# Side-chain changes in a nanobody against thioredoxin

The nanobody covers a largely nonpolar surface of thioredoxin, formed by the Trp-Cys-Ala-Pro-Cys active-site motif, the helix that runs on from it, and neighbouring loops. Charged side chains project from the helix beside this patch.

Target sequence: MSTDIKTKSFSEVIKGETPVLVDFYADWCAPCRMMPPILKELKQRMGDDLNIIKIDTEKNPDVAIRYQVRGIPNLILFKNGQVLWQQAGVVPAAQLESVIRQKLSEHE

Starting nanobody: QLQLVESGGGLVQAGGSMRLSCAASGSVALHIMGWHRQAPGKQRELVAAIYGKYIDYDDSVKGRFTISRDNTKNTVYLQMNSLKVEDTAVYYCARSFPPYGRRDYWGQGTQVTVSS

Predicted starting complex, target first:
Amino acid sequence: MSTDIKTKSFSEVIKGETPVLVDFYADWCAPCRMMPPILKELKQRMGDDLNIIKIDTEKNPDVAIRYQVRGIPNLILFKNGQVLWQQAGVVPAAQLESVIRQKLSEHE
Amino acid sequence: QLQLVESGGGLVQAGGSMRLSCAASGSVALHIMGWHRQAPGKQRELVAAIYGKYIDYDDSVKGRFTISRDNTKNTVYLQMNSLKVEDTAVYYCARSFPPYGRRDYWGQGTQVTVSS
């Protein structure tokens, strides 16, 4: 049946009905260091309407290649396993919330 | 072409304080600005970064260093307090272009030496 939630694969996590924002990063990436405080604020704004996960591209190169992560940080919004939105770069929390809510309404 | 010029480095005793400045030839207000350092024989590492209201510090300097900026002077600062010998390094100012892998702008660096 299902495994411990801590061992869920990336493919399983993105298939849920609750939208998932994925932050693709690497430890050597200076602009990536801006994303933790941004994502903390975004989670406070959106609560249970959004799940947020981080993927280390050095530890997960196959996932990064599969979703065409050509620069980091890279932000991808998933719902039901489908990419609804993708943007490379750093995006402030209020702007992220606005874009995410717009994309979710367009794909209802 | 953006230019970044660091200043304020020098010799300081352990426990002391020092403020570095990074004068930019263009705006710093809406860009990711950071301080990096490179000790002899070590790789360059991020020390602190600022973008809008968002600030991040390396764990090794958290609570001792403060990054700030003055948008009217196009200048970024690094206030360094409670300095330790292990903070000895060349400190570089950088403007990063997300996504990473595009051209970053780097200053020439300023030496900070902390004596025991």

All structures and effects described here are predictions from a model, with no experimental test behind them. Residues are numbered sequentially along each chain, not by an antibody scheme. Each step modifies the baseline, meaning the best design so far, and is compared with it.

## Step 1: Tyr100Ala

Tyr100 in the nanobody's CDR3 lies against target Trp28, Cys29 and Pro31, and its backbone hydrogen-bonds to that of target Ile72. With alanine, predicted affinity is much higher, and the variant becomes the baseline.

Ala100 keeps the hydrogen bond and the contacts with Cys29 and Pro31, losing only Trp28. The contacts alone do not explain the gain, though a small side chain may let the loop settle with less strain.

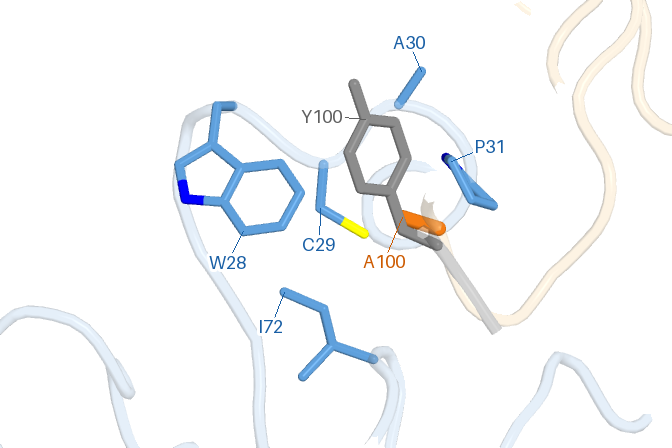
Tyr100Ala beside target Trp28, Cys29, Pro31 and Ile72, with the old side chain in gray, the new in orange and target residues in blue. Each close-up shows one of several predicted models, with close polar atoms joined by dashes; the discussion ignores those that don't recur across predictions.

## Step 2: Ile50Tyr

Ile50 in CDR2 only grazes target Met34. The tyrosine variant ranks far lower, so isoleucine stays.

The model no longer places the nanobody reliably on the target. Possibly the larger ring does not fit here and disturbs neighbouring CDR2 residues.

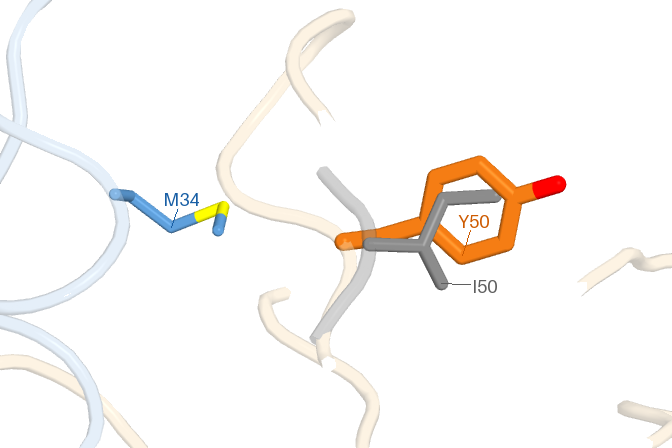
Ile50Tyr, overlaid on the baseline's pose, near target Met34.

## Step 3: Gly52Leu

Gly52 in CDR2 has no consistent contact with thioredoxin. The leucine variant is expected to be a stronger binder and is carried forward.

Leu52 reaches target Pro92. The likely benefit is that a nonpolar side chain now covers part of the proline ring, which glycine cannot reach.

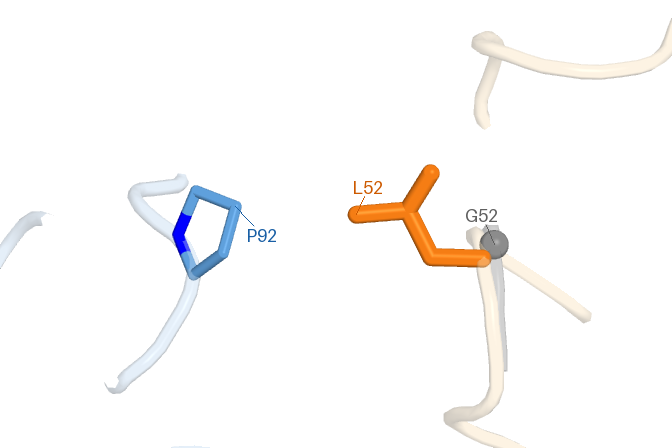
Gly52Leu and target Pro92.

## Step 4: Asp56Gly

Asp56 in CDR2 rests against target Arg33 and forms a salt bridge with it. Glycine leaves predicted affinity about the same, and the baseline keeps aspartate.

Gly56 makes only marginal contact with target Arg33 and Met34, and nanobody Tyr51 loses its contact with target Ile38. The salt bridge appears to add little overall, perhaps because pairing the charges barely repays the cost of removing their water.

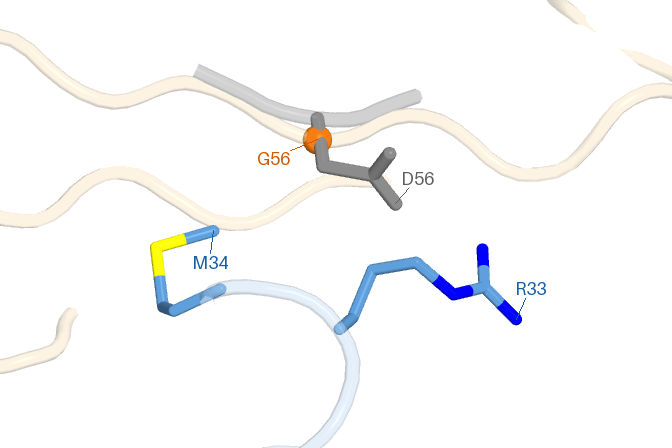
Asp56Gly with target Arg33 and Met34.

## Step 5: Tyr54Ala

Tyr54 in CDR2 sits against target Pro37, Ile38, Glu41 and Pro92, and hydrogen-bonds to Glu41 and the backbone of target Ala93. Predicted affinity is far lower with alanine, and the change is dropped.

No dependable binding geometry emerges. A methyl group can replace neither the ring's packing nor the hydrogen bonds, so the change probably removes an anchor.

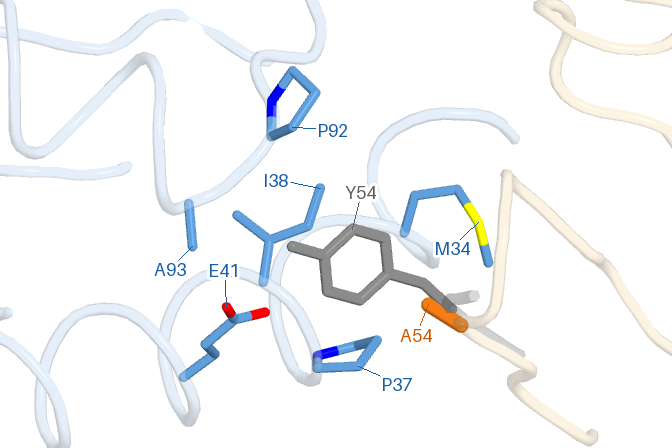
Tyr54Ala, overlaid on the baseline's pose, among target Pro37, Ile38, Glu41, Pro92 and Ala93.

## Step 6: Asp56Tyr

The nanobody's Asp56 still touches target Arg33 and pairs with its charge. With tyrosine in its place, the design ranks higher and becomes the baseline.

Tyr56 lies against Arg33 without a salt bridge. An aromatic face can stack on arginine's flat guanidinium group and attract its positive charge, which may be worth more here than an ion pair.

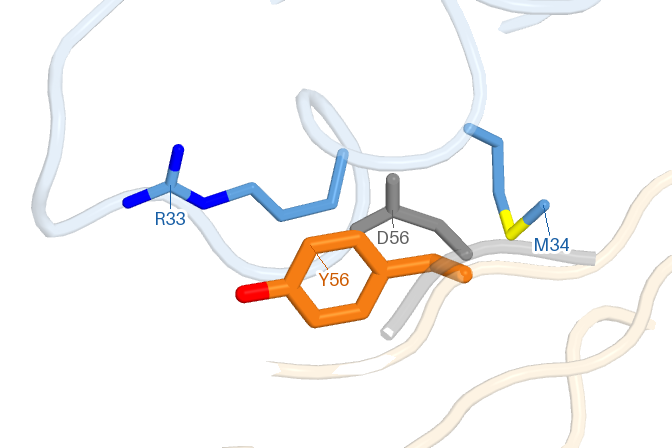
Asp56Tyr beside target Arg33 and Met34.

## Step 7: Tyr51Arg

Tyr51 in CDR2 contacts target Met34, Ile38, Val90 and Pro92. The arginine variant is expected to be a much weaker binder and is set aside.

Its position on the target is uncertain. All of the tyrosine's partners are nonpolar, so a charged group among them would probably shed water with nothing to compensate.

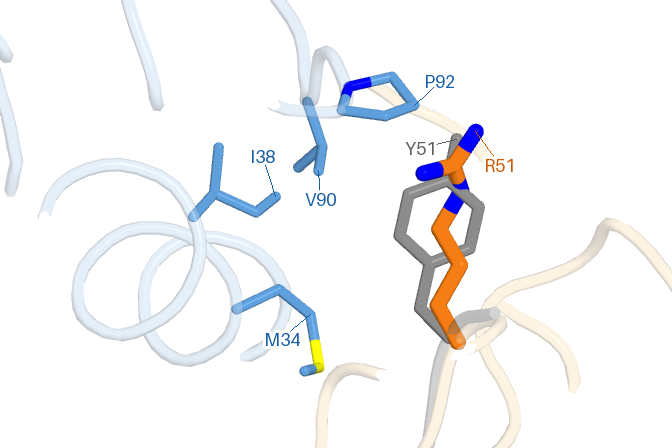
Tyr51Arg, overlaid on the baseline's pose, with target Met34, Ile38, Val90 and Pro92.

## Step 8: Leu52Phe

Nanobody Leu52 leans on target Pro92. The phenylalanine variant ranks about level with the baseline, so leucine remains.

Phe52 also meets Pro92, while nanobody Tyr51 gains a hydrogen bond to the backbone of target Val90 and a contact with target Val91. These additions bring no clear advantage, and either nonpolar side chain seems sufficient to cover the proline.

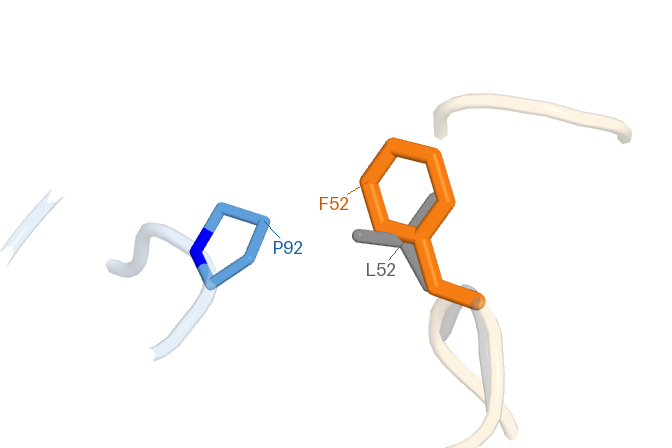
Leu52Phe next to target Pro92.

## Step 9: Tyr51Leu + Ala100Tyr

Nanobody Tyr51 occupies the patch of target Met34, Ile38, Val90 and Pro92. In CDR3, Ala100 touches target Cys29 and Pro31 and shares a backbone hydrogen bond with Ile72. Together, the changes give a much lower predicted affinity, and neither is kept.

Leu51 only brushes Met34 and Val90, while Tyr100 keeps alanine's contacts and regains target Trp28. Reversing step 1 probably costs something, and thinner packing at 51 may too, but this step cannot separate their shares.

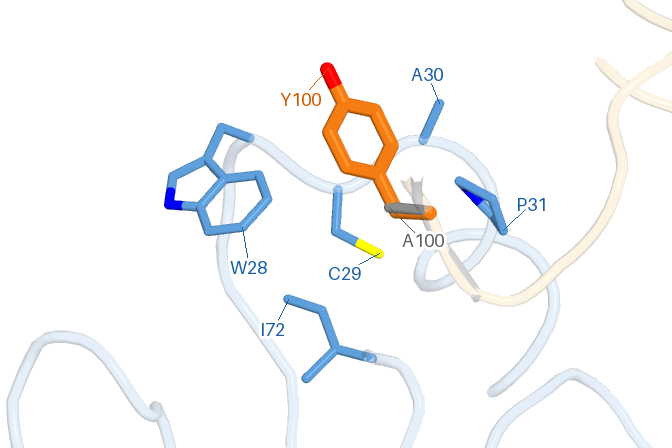
Ala100Tyr with target Trp28, Cys29, Pro31 and Ile72.

## Step 10: Tyr56Gln

The nanobody's Tyr56 rests on target Arg33. Glutamine ranks far lower, leaving the baseline as it is.

Gln56 still touches Arg33, but framework residue Leu46 loses its contact with target Ala30. Merely reaching the arginine seems insufficient, as a flexible amide lacks the broad face of a ring. The contacts do not fully explain so large a drop.

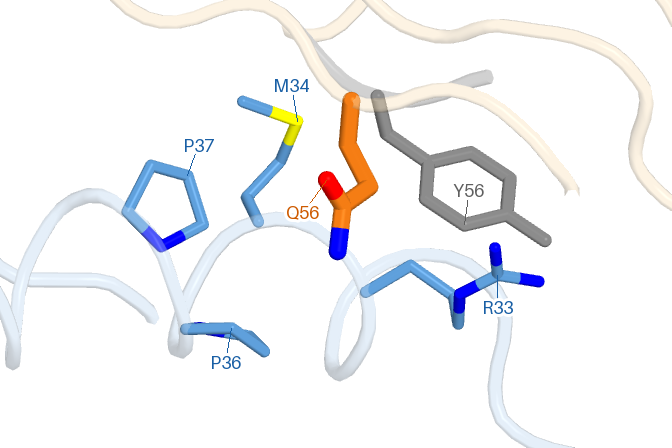
Tyr56Gln near target Arg33, Met34, Pro36 and Pro37.

## Step 11: Tyr56Pro

Proline now replaces the same CDR2 tyrosine, whose partner is target Arg33. Predicted affinity is lower, and Tyr56 stays.

Pro56 contacts both Arg33 and target Met34, and nanobody Leu46 again parts from target Ala30. Aspartate, glutamine and proline all touch Arg33 yet rank below tyrosine, which suggests that the aromatic ring is what counts.

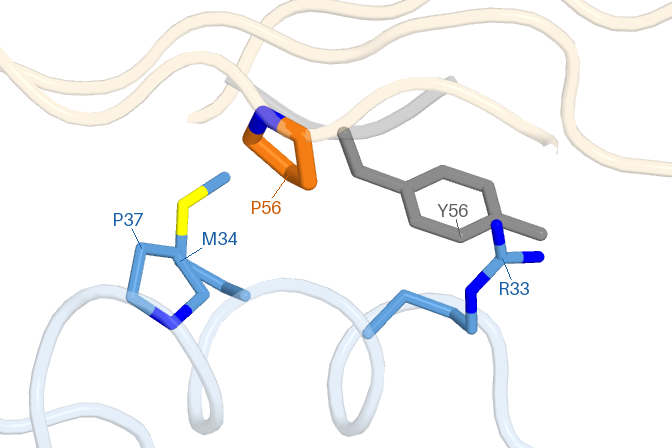
Tyr56Pro with target Arg33, Met34 and Pro37.

## Step 12: Tyr54Val

Nanobody Tyr54 contacts target Pro37, Ile38 and Pro92, with hydrogen bonds to Glu41 and the Ala93 backbone. Valine is expected to give a far weaker binder and is not adopted.

As with alanine, the model finds no convincing placement. Nonpolar character alone appears inadequate, since short, branched valine has neither tyrosine's reach nor its hydroxyl.

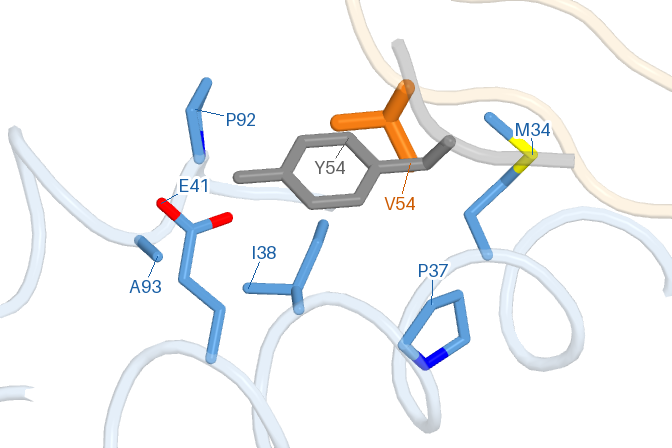
Tyr54Val, overlaid on the baseline's pose, among target Pro37, Ile38, Glu41, Pro92 and Ala93.

## Step 13: Pro98Trp + Ala100Trp

In CDR3, Pro98 touches target Pro31, Gly89 and Val90, while Ala100 meets target Cys29 and Pro31 and hydrogen-bonds to the Ile72 backbone. The double change ranks lower and is discarded.

Trp98 retains Pro31 and Gly89 but loses Val90. Trp100 has no persistent target contact, not even the backbone hydrogen bond, and nanobody Pro99 loses Ile72. The added bulk probably lifts the loop away, although neither change is tested alone.

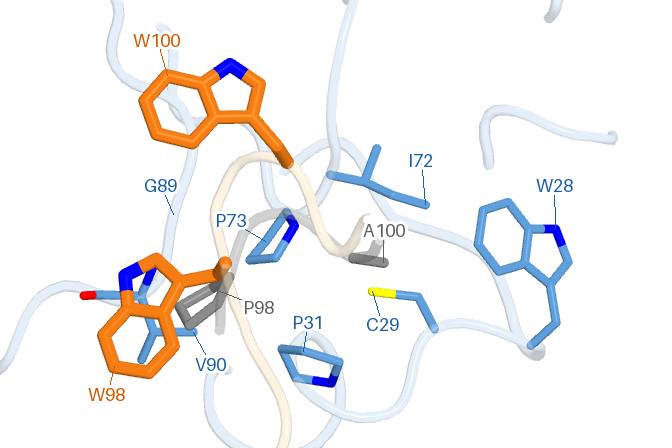
Pro98Trp + Ala100Trp with target Trp28, Cys29, Pro31, Ile72, Gly89 and Val90.

## Step 14: Ala49Phe

Ala49 in CDR2 sits against target Met34. With phenylalanine, predicted affinity is lower, so the baseline retains alanine.

Phe49 keeps Met34 and adds target Ala30 and Pro31, and nanobody Tyr54 also gains contact with Met34. The wider contact does not explain the decline, but fitting a ring into alanine's space may introduce strain.

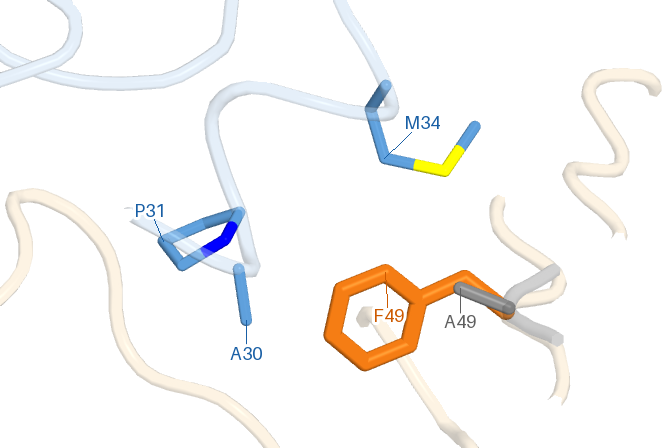
Ala49Phe beside target Ala30, Pro31 and Met34.

## Step 15: Tyr51Met

The nanobody's Tyr51 spans target Met34, Ile38, Val90 and Pro92. The methionine variant ranks much lower and is not kept.

Met51 holds Met34 and Val90 but loses Ile38 and Pro92. Methionine suits a nonpolar setting, so the likely problem is shape: a slim, flexible chain covers less of the patch than a rigid ring.

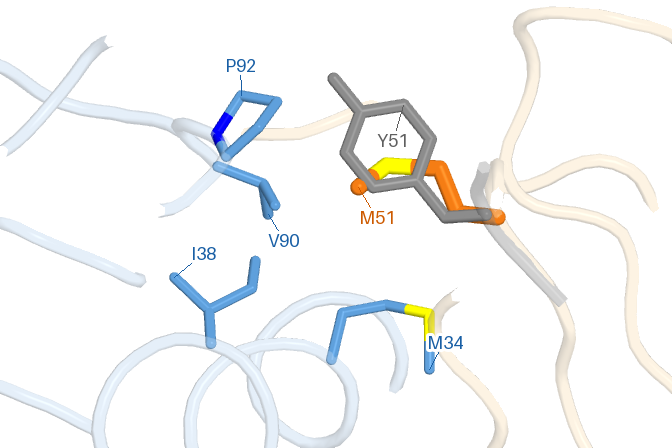
Tyr51Met among target Met34, Ile38, Val90 and Pro92.

## Step 16: Leu30Asn + Ser96Ile

Neither Leu30 in CDR1 nor Ser96 in CDR3 makes lasting contact with the target. The variant carrying both changes is expected to be a stronger binder and becomes the baseline.

Nanobody Asn30 remains out of steady contact, whereas Ile96 lies against target Ala30 and Pro31. This new nonpolar packing is a plausible source of the gain, but without separate variants the credit belongs to the pair.

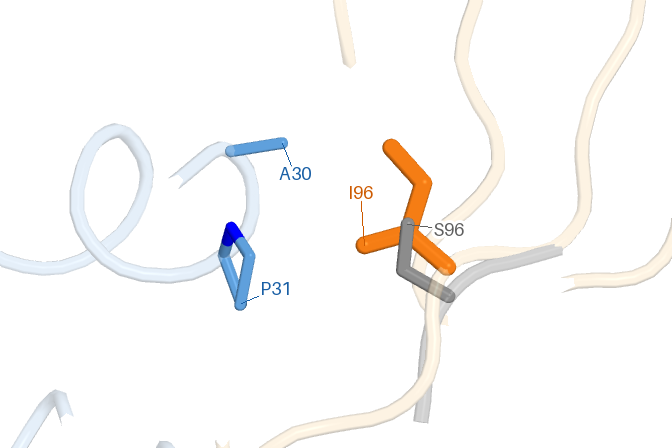
Ser96Ile with target Ala30 and Pro31.

## The final design

The best design overall is the step 16 variant, which differs from the start by Leu30Asn + Gly52Leu + Asp56Tyr + Ser96Ile + Tyr100Ala. Its predicted affinity is far higher than that of the starting nanobody, and its interface is modelled with confidence.

Final sequence: QLQLVESGGGLVQAGGSMRLSCAASGSVANHIMGWHRQAPGKQRELVAAIYLKYIYYDDSVKGRFTISRDNTKNTVYLQMNSLKVEDTAVYYCARIFPPAGRRDYWGQGTQVTVSS

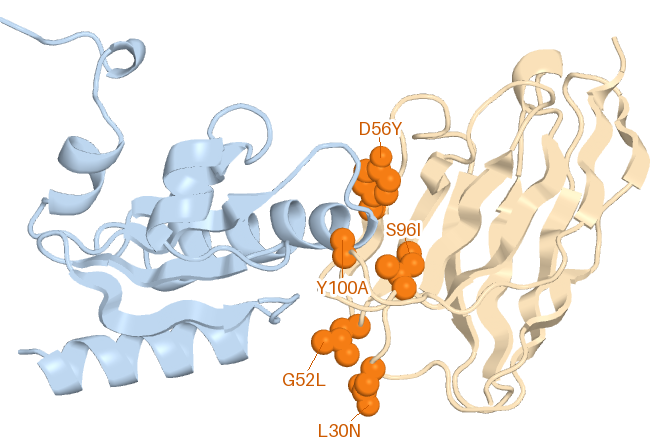
The whole final complex, with the target in pale blue, the nanobody in pale orange and side chains that differ from the start as orange spheres.

## What this target wants from a binder

The predictions favor an interface built on CDR2 tyrosines. Tyr51 covers the nonpolar patch of target Met34, Ile38, Val90 and Pro92. Tyr54 combines ring packing with hydrogen bonds to target Glu41 and Ala93, and Tyr56 suits target Arg33 better than an opposite charge does. At binder position 52, leucine or phenylalanine covers target Pro92 about equally well.

In CDR3, they favor compact residues. Pro98 and Pro99 lie along the target's loops, and Ala100 keeps its backbone bonded to target Ile72, also touching Trp28 in the final model. Nanobody Ile96, favored together with Asn30, adds nonpolar contact at target Ala30 and Pro31.

The predictions argue against bulky rings at binder positions 49, 50 and 100, charged or slimmer side chains at 51, short ones at 54, and giving up the ring at 56. On this surface, extra contacts alone do not ensure higher predicted affinity, and the shape of the side chain appears to matter more.